# An antibody Fv against a Brassica reverse transcriptase zinc-binding domain-containing protein

The starting design was an antibody Fv whose heavy and light chains both rested on a largely helical patch of the target, a Brassica reverse transcriptase zinc-binding domain-containing protein, possibly represented here by a single domain. Every structure and binding effect below, however believable, was computed rather than measured.

Target sequence: MQTRDHLFLRCEYTQDVWNVVFSRCHPPLASFSDWSELLSWIRAAATPELKLLRKLTSQATIFHLWKQRNNLIHNHISLSPVSIFYCIDKELKNIISARKGRKYFRSLMSMWLK

Starting design: VH: EVQLQESGPGLVKPSQSLSLTCTVTGYSIPIYYELNWLRQLPGNKLEWMGYITLSGITYYNPSLKRRISITRDTSKNQFFLQLNSVTTEDTATYYCARRALTPQELFTYWGQGTSVTVSS VL: DIQMTQTTSSLSASLGDRVTISCRASQDVGNGLNWYQQKPDGTVKLLIYYASKLRSGVPSRFSGSGSGTDYSLTISNLDQDDIATYFCQQFYINPQTFGGGTKLEIK

Predicted starting complex, target first:
């Protein structure tokens, strides 16, 4: 629990990535210290659309942090937090565009770009 | 408008340390920023030296790793470069730059640059 | 380290011309690429971010294109104010690196 929380939530590198992501995700002012706080933030969304955005964004962020850790360990490639955010942004735009006919998804692009 | 201004000595002797200050004025703190130092060497060669992030993490160019330190004083809206053990190869125009993320754009603002000569 | 190459170091053109400045990366930079304008007085301004996105306030006669390893800045309808040196910068992988610059002069 504590080691996985540190890997994805509490490490200073990962906090920079989450801060960048939060600039697009109608952020809280505080970072998360464990998975329970992250899940609570997702659940606290005022609308189903915002909840979906927070969920998609969190999933994409975790995936790209995992990918970056693998790149660092195996290939010694160090991406900047802004580079990670660009990958997350591109993935989210692709996901939202592919599903824009669905009701909860119609407003997500404008919410993400807002 | 965000503005950046470099300050510090224009002349430094070899083997000493170069210390520069960047003062940031204008508008508010964004959700995320990177406070960069860059330099332009002879021949128009721009080199990224490193940055310090909103959370205080530093990232340095490996070419400078053991000589460079970037710090900040958020209460004064200032951040600092220290480059140790300088040689004549460190003669350059030094820039500070702030990269900030908004919901729509990635903004980068540069200071005006300050010339530093390393000579005896 | 990713090398950024601008093969043209100096370019002369006439007012009203259209010019294209090339930038090549030694490996894929994932559109993590900016274009900057450096005026003769040393002032540096961002023109294009993420390879193709125009910064607000920059004239639409500036455009960026490309992907992977090959990127271009196009300046249409050249104006006297466009006399400058243009740099590409990759920020995909640290250390961030710059091209050698292309100095634009008006005949």
């Amino acid at each position: 629990m504590q080691t996985r929380d540190h890997l994805f939530l509490r490490c200073e590198y990962t906090q920079d990535v989450w801060n960048v992501v939060f600039s697009r995700c109608h952020p809280p002012l505080a970072s998360f210290s464990d998975w329970s706080e992250l899940l609570s933030w997702i659940r606290a969304a005022a609308t189903p659309e915002l909840k979906l955005l927070r969920k998609l964004t969190s999933q994409a962020t975790i995936f790209h942090l995992w990918k970056q850790r693998n790149n660092l360990i195996h290939n010694h490639i160090s991406l900047s937090p802004v580079s990670i955010f660009y990958c997350i942004d591109k993935e989210l735009k692709n996901i939202i565009s592919a599903r824009k006919g669905r009701k909860y998804f119609r407003s997500l692009m404008s919410m993400w770009l807002k | 408008e965000v503005q950046l201004q470099e300050s510090g000595p224009g002349l430094v002797k070899p083997s000493q340390s170069l210390s520069l200050t960047c003062t940031v004025t204008g508008y508010s703190i964004p959700i995320y920023y990177e406070l960069n130092w860059l330099r332009q060497l002879p021949g128009n060669k721009l080199e990224w030296m490193g940055y310090i992030t909103l959370s205080g993490i530093t990232y340095y160019n490996p070419s400078l790793k053991r000589r460079i330190s970037i710090t900040r004083d958020t209460s004064k809206n200032q951040f600092f470069l220290q480059l140790n053990s300088v040689t004549t190869e460190d003669t350059a125009t030094y820039y500070c730059a702030r990269r900030a993320l908004t919901p729509q754009e990635l903004f980068t603002y540069w200071g005006q640059g300050t010339s530093v000569t390393v000579s005896s | 380290d990713i090398q950024m190459t601008q093969t043209t170091s100096s370019l002369s053109a006439s007012l009203g011309d259209r010019v294209t400045i090339s930038c090549r990366a030694s490996q894929d930079v994932g559109n993590g690429l900016n274009w900057y304008q450096q005026k003769p007085d040393g002032t540096v301004k961002l023109l294009i971010y993420y390879a193709s996105k125009l910064r607000s306030g920059v004239p639409s006669r500036f455009s960026g294109s490309g992907s992977g390893t090959d990127y271009s800045l196009t300046i249409s309808n050249l104006d006297q104010d466009d006399i400058a040196t243009y740099f590409c910068q990759q920020f995909y992988i640290n250390p961030q690196t710059f091209g050698g610059g292309t100095k634009l002069e008006i005949k």

Antibody residues carry the prefix H: or L: and are numbered sequentially along each chain, not by an antibody convention. Unprefixed residues belong to the target.

The heavy chain lay along the helix bearing Glu12, Asp16, Val20 and Ser23, with CDR-H2 hydrogen-bonded to Asp16 and CDR-H3 reaching across to Val82 and Phe85 on another helix. The light chain met Tyr86, while its CDR-L3 followed the loop from Ile77 to Ser80. Each mutant was built on and compared with the current lead, initially this design.

## H:Leu101→Gln and L:Tyr92→Val

This mutant was predicted to bind more weakly. H:Leu101 in CDR-H3 had rested on Val20 and Phe85, and L:Tyr92 in CDR-L3 on Leu79 and Ser83, but the new complex could not be modelled reliably. A polar amide on a greasy patch and the loss of a broad ring were both plausible costs.

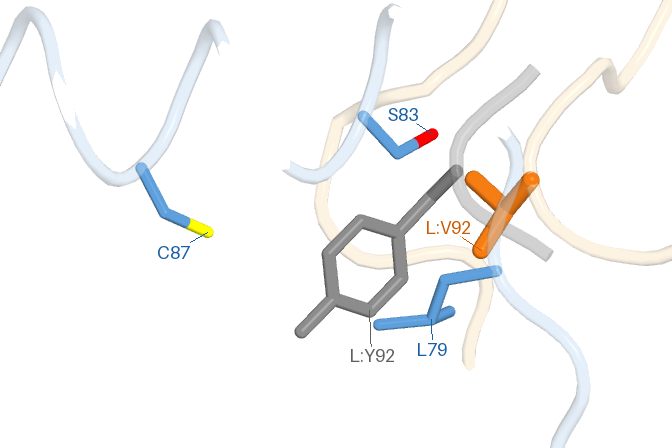
L:Tyr92→Val near Leu79, Ser83 and Cys87, with the old side chain gray, the new one orange and target residues blue. The close-ups each come from a single predicted structure, whose polar contacts are dashed; the text goes by what most predictions agree on, which may be fewer bonds.

## H:Pro103→Phe

Predicted binding was reduced. The CDR-H3 proline had lain against Arg24 and Lys114, its backbone hydrogen-bonded to Arg24. With phenylalanine no dependable placement emerged, perhaps because the ring was too bulky for this edge of the site.

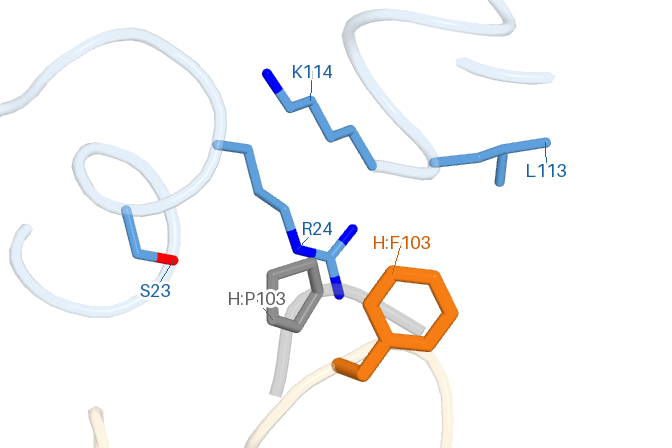
H:Pro103→Phe beside Ser23, Arg24, Leu113 and Lys114.

## H:Gln104→Ala

Predicted binding was essentially unchanged, and the lead was kept. The CDR-H3 glutamine had hydrogen-bonded to the backbone of Leu113, whereas alanine made no lasting contact. That bond apparently contributed little, as is common where water can substitute.

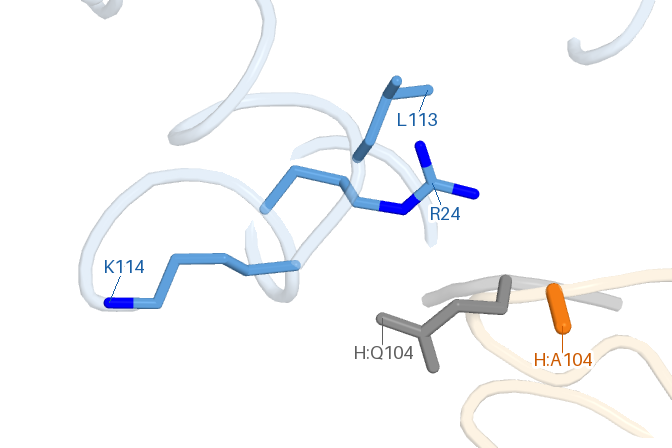
H:Gln104→Ala with Arg24, Leu113 and Lys114.

## H:Ile31→Arg and L:Tyr92→Ile

Together these were expected to reduce affinity. H:Ile31 in CDR-H1 had touched Ser23, and L:Tyr92 had covered Leu79 and Ser83; the mutant's position was uncertain. Arginine may have been too long to sit against the helix, or isoleucine a poor stand-in for a flat ring.

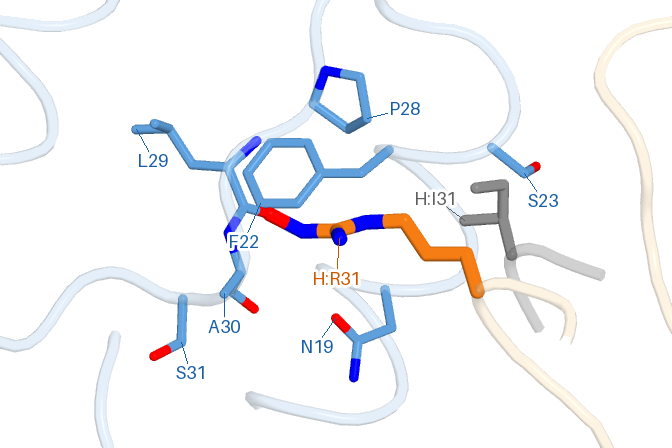
H:Ile31→Arg near Asn19, Phe22, Ser23 and Pro28.

## H:Leu101→Phe

The mutant was predicted to bind worse. Leucine's contacts with Val20 and Phe85 gave way to an unresolved binding mode. Since phenylalanine is also hydrophobic, I would infer that this spot between the helices required the right size and shape as well.

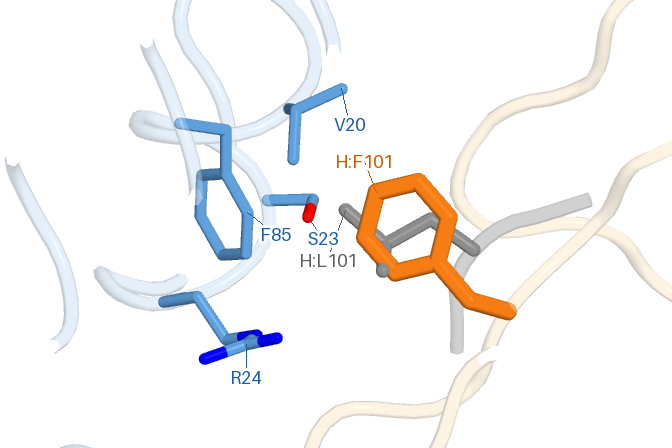
H:Leu101→Phe among Val20, Ser23, Arg24 and Phe85.

## H:Ile31→Pro and H:Gln104→Asp

Weaker binding was predicted for this pair. The original residues had contacted Ser23 and the Leu113 backbone, respectively, and no trustworthy complex was obtained without them. Alanine had been tolerated at H:104, so losing the glutamine seemed an insufficient explanation. Proline's backbone restriction or the added charge could have been responsible.

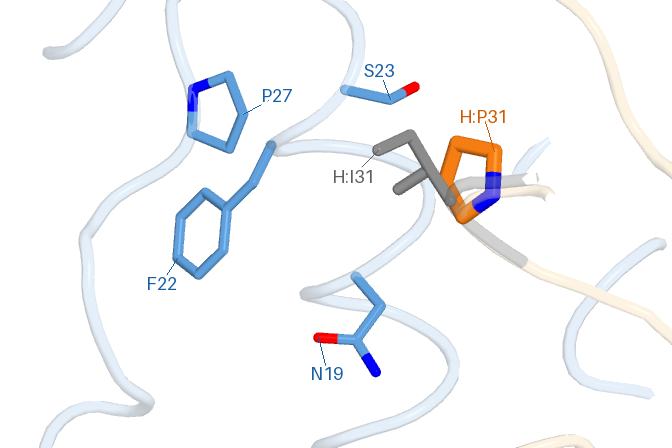
H:Ile31→Pro beside Asn19, Phe22, Ser23 and Pro27.

## H:Thr53→Tyr and L:Gly30→Trp

This combination was predicted to bind far more weakly. H:Thr53 in CDR-H2 had nestled against Asp16 and hydrogen-bonded to it, while L:Gly30 in CDR-L1 only grazed Tyr86. The mutant found no convincing orientation. Either large ring might have crowded the interface, and tyrosine would hold its hydroxyl much farther out than threonine.

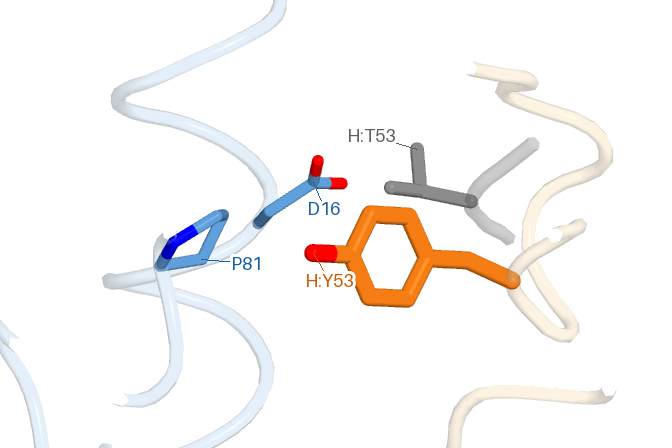
H:Thr53→Tyr with Asp16 and Pro81.

## H:Leu54→Ala and H:Arg99→Tyr

Predicted binding was sharply reduced. H:Leu54 in CDR-H2 had merely brushed Asn19, whereas H:Arg99 in CDR-H3 lay against Val82. The new complex was too uncertain to interpret. A rigid ring near the centrally placed Val82 was my stronger suspect, though neither mutation was tested alone.

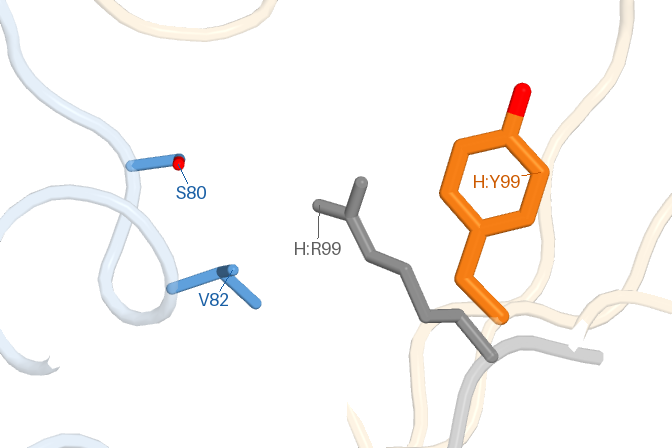
H:Arg99→Tyr near Ser80 and Val82.

## H:Ile57→Phe and L:Gln96→Tyr

This mutant was predicted to bind more tightly and became the current lead. In CDR-H2, isoleucine had reached Glu12, and phenylalanine covered Tyr13 as well. In CDR-L3, glutamine had made no persistent contact, but tyrosine met Ser80. H:Tyr32 also gained Pro81, and H:Ser55 added a contact with Glu12 and a backbone hydrogen bond to Asp16. Both rings seemed to fill unused space, so the credit could not be divided.

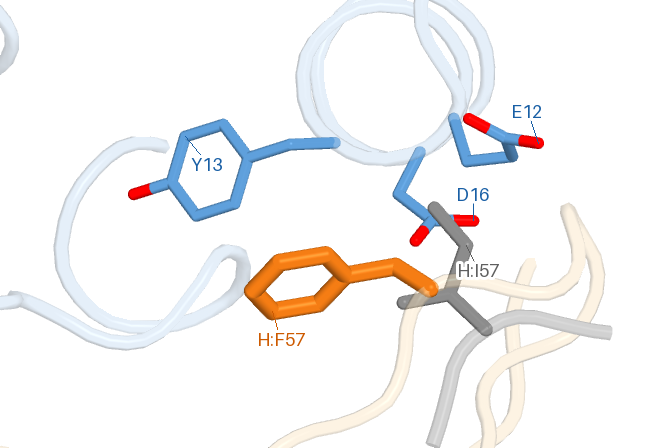
H:Ile57→Phe alongside Glu12, Tyr13 and Asp16.

## H:Tyr59→Asn and L:Asn94→Thr

The pair was expected to reduce affinity greatly. In the lead, both residues converged on Ser78: H:Tyr59 leaned on it from CDR-H2, and L:Asn94 hydrogen-bonded to it from CDR-L3, including backbone to backbone. The mutant could not be positioned with any assurance. Changing both may have undermined the hold on this loop.

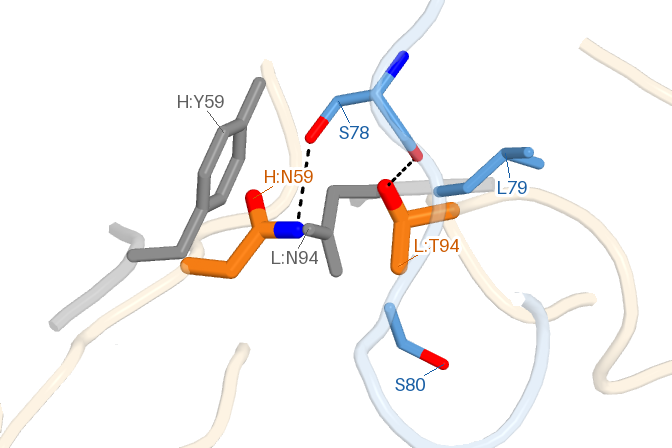
L:Asn94→Thr and H:Tyr59→Asn around Ser78, Leu79 and Ser80.

## H:Thr58→Ile

Predicted binding was improved, and the mutation was carried forward. Neither threonine nor isoleucine at this CDR-H2 position consistently touched the target, so the contacts did not explain the gain. An indirect effect on neighbouring H:Phe57 was conceivable.

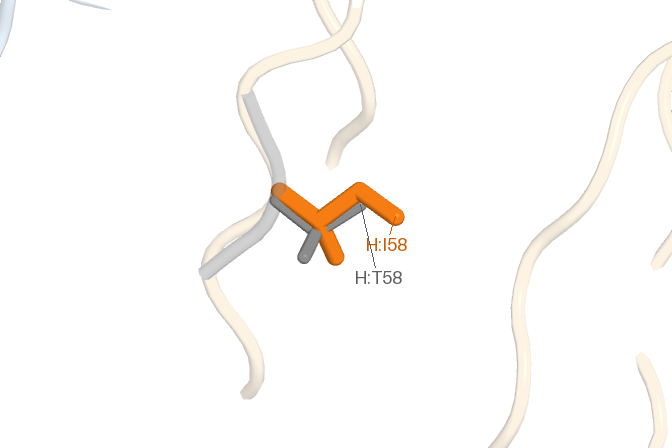
H:Thr58→Ile, with no target residue close enough to be drawn.

## H:Ile31→Ser and L:Gly30→Asn

The mutant was predicted to bind better and took over as the current lead. H:Ile31 had by then been touching Asn19, Val20 and Ser23; serine kept Val20 and hydrogen-bonded to Ser23. L:Asn30 lightly met Tyr86, Cys87 and Lys90, where glycine had made no stable contact. Elsewhere, H:Ser55 gained a hydrogen bond to Asn19 and H:Leu106 contacted Val82, while L:Phe91 lost Tyr86. A small hydroxyl plausibly suited this partly polar helix face, although either mutation could have driven the gain.

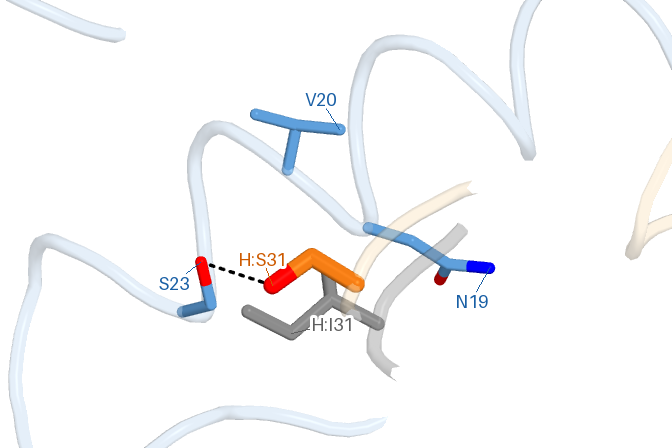
H:Ile31→Ser against Asn19, Val20 and Ser23.

## H:Tyr59→Leu and L:Asn30→Ser

Much weaker binding was predicted. Leucine skimmed Ser78 as H:Tyr59 had in this lead, and serine gave up the faint contacts of L:Asn30. Hydrogen bonds from H:Ser55 to Asn19 and between the L:Tyr92 and Ser80 backbones disappeared, though new contacts formed, including a bond from H:Ser55 to the Glu12 backbone. The local changes looked too small for the penalty, suggesting that one or both residues supported the wider arrangement.

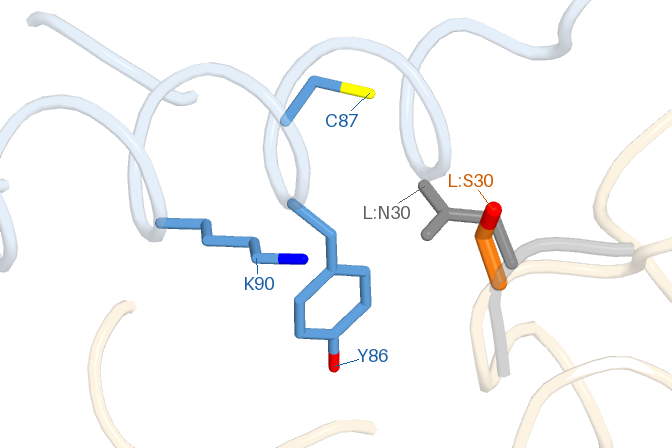
L:Asn30→Ser near Tyr86, Cys87 and Lys90.

## H:Pro103→Asp

This made no appreciable difference to predicted binding and was not retained. Proline now only just reached Arg24 and Lys114, and aspartate formed no durable salt bridge with either. Taken with the earlier phenylalanine mutant, this suggested a position that tolerated a small side chain better than a bulky one.

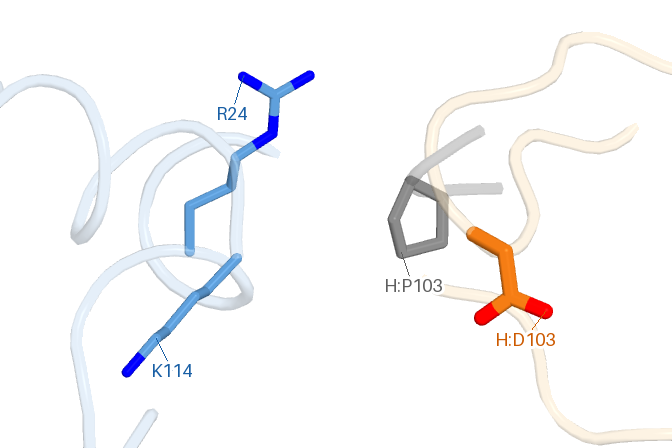
H:Pro103→Asp with Arg24 and Lys114.

## H:Glu34→Tyr and H:Phe57→Val

The mutant was predicted to bind far worse. H:Glu34 in CDR-H1 had sat at the margin of Ser80 and Val82, and H:Phe57 had spanned Glu12, Tyr13 and Pro81. No reliable binding mode remained. Valine probably covered less of that patch, while tyrosine may have crowded the centre.

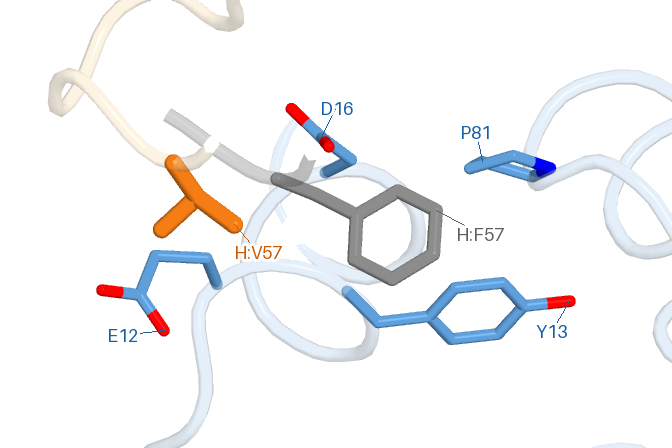
H:Phe57→Val, laid onto the earlier design's pose, with Glu12, Tyr13, Asp16 and Pro81.

## H:Phe57→Gly and L:Tyr92→Trp

Predicted binding fell steeply. Glycine lost the contacts of H:Phe57 with Glu12, Tyr13 and Pro81. Tryptophan kept those of L:Tyr92 and added Tyr86 and Cys87, but the antibody shifted, and H:Tyr32 left Asp16, Val20 and Pro81 for Ser23. Removing one ring, enlarging the other, or both may have unseated the heavy chain.

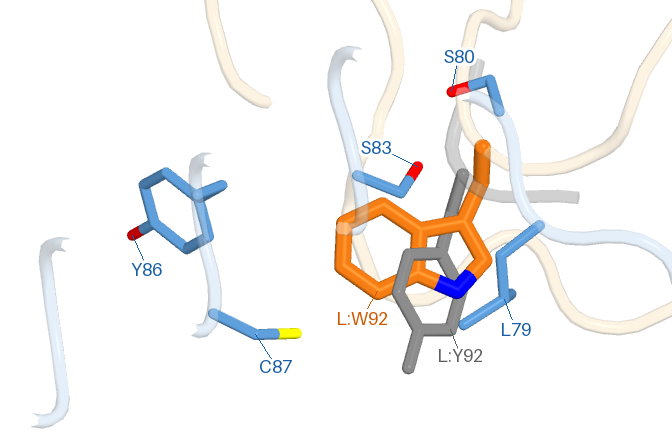
L:Tyr92→Trp among Leu79, Ser80, Ser83, Tyr86 and Cys87.

## L:Asn94→Arg

This mutation was expected to reduce affinity substantially. Arginine kept asparagine's hydrogen bonding to Ser78, added a bond to the Leu79 backbone, and rested on Ser80 instead of Ser78. Across the interface, H:Ser55 lost Glu12 and Asn19 and H:Leu106 lost Val82, although H:Ser31 pressed against Ser23 and L:Phe91 regained Tyr86. The long side chain seemed to gain local contacts at the expense of the overall fit.

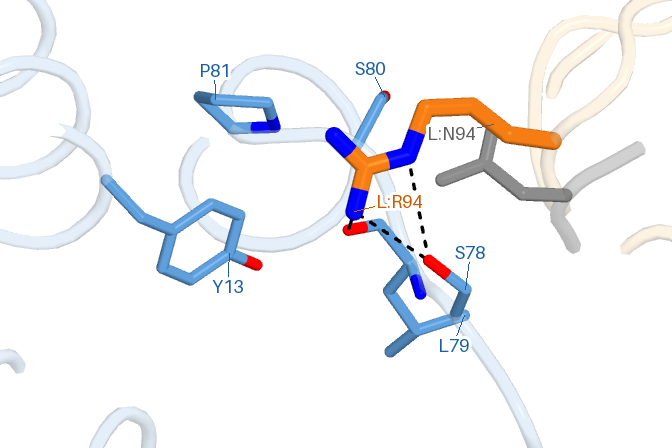
L:Asn94→Arg with Tyr13, Ser78, Leu79, Ser80 and Pro81.

## The final design

The best design carried H:Ile31→Ser, H:Ile57→Phe, H:Thr58→Ile, L:Gly30→Asn and L:Gln96→Tyr. It was predicted to bind far more tightly than the start, with moderate confidence in the modelled interface.

Final design: VH: EVQLQESGPGLVKPSQSLSLTCTVTGYSIPSYYELNWLRQLPGNKLEWMGYITLSGFIYYNPSLKRRISITRDTSKNQFFLQLNSVTTEDTATYYCARRALTPQELFTYWGQGTSVTVSS VL: DIQMTQTTSSLSASLGDRVTISCRASQDVNNGLNWYQQKPDGTVKLLIYYASKLRSGVPSRFSGSGSGTDYSLTISNLDQDDIATYFCQQFYINPYTFGGGTKLEIK

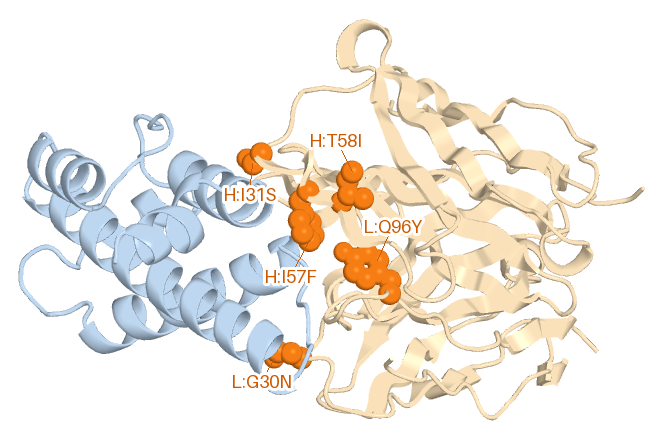
The whole final complex, target pale blue and binder pale orange, with side chains that differ from the start as orange spheres.

## What this target wants from a binder

Along the helix from Glu12 to Ser23, the predictions favored small hydroxyl side chains: H:Thr53 and H:Ser55 at Asp16, and H:Ser31 at Ser23. They favored an aromatic ring at H:57 over Glu12, Tyr13 and Pro81, and leucine at H:101 against Val20 and Phe85, with H:Tyr32, H:Leu106 and L:Phe91 surrounding Val82.

From Ile77 to Ser83, the modelled hold relied on CDR-L3 backbone hydrogen bonds, with a compact asparagine at L:94 and tyrosines at L:92 and L:96. L:Asn31 and L:Tyr50 covered Tyr86. The predictions also supported keeping H:Ile58, H:Tyr59 and L:Asn30 despite little direct contact. Many of these preferences came from paired mutations or untested contacts and remained tentative.

The clearest changes to avoid, each predicted to weaken binding on its own, were phenylalanine at H:101 or H:103 and arginine at L:94. Neither the hydrogen bond to Leu113 nor an acid near Arg24 and Lys114 offered a predicted advantage. Added bulk was favored only where it appeared to fill free space while leaving both chains seated.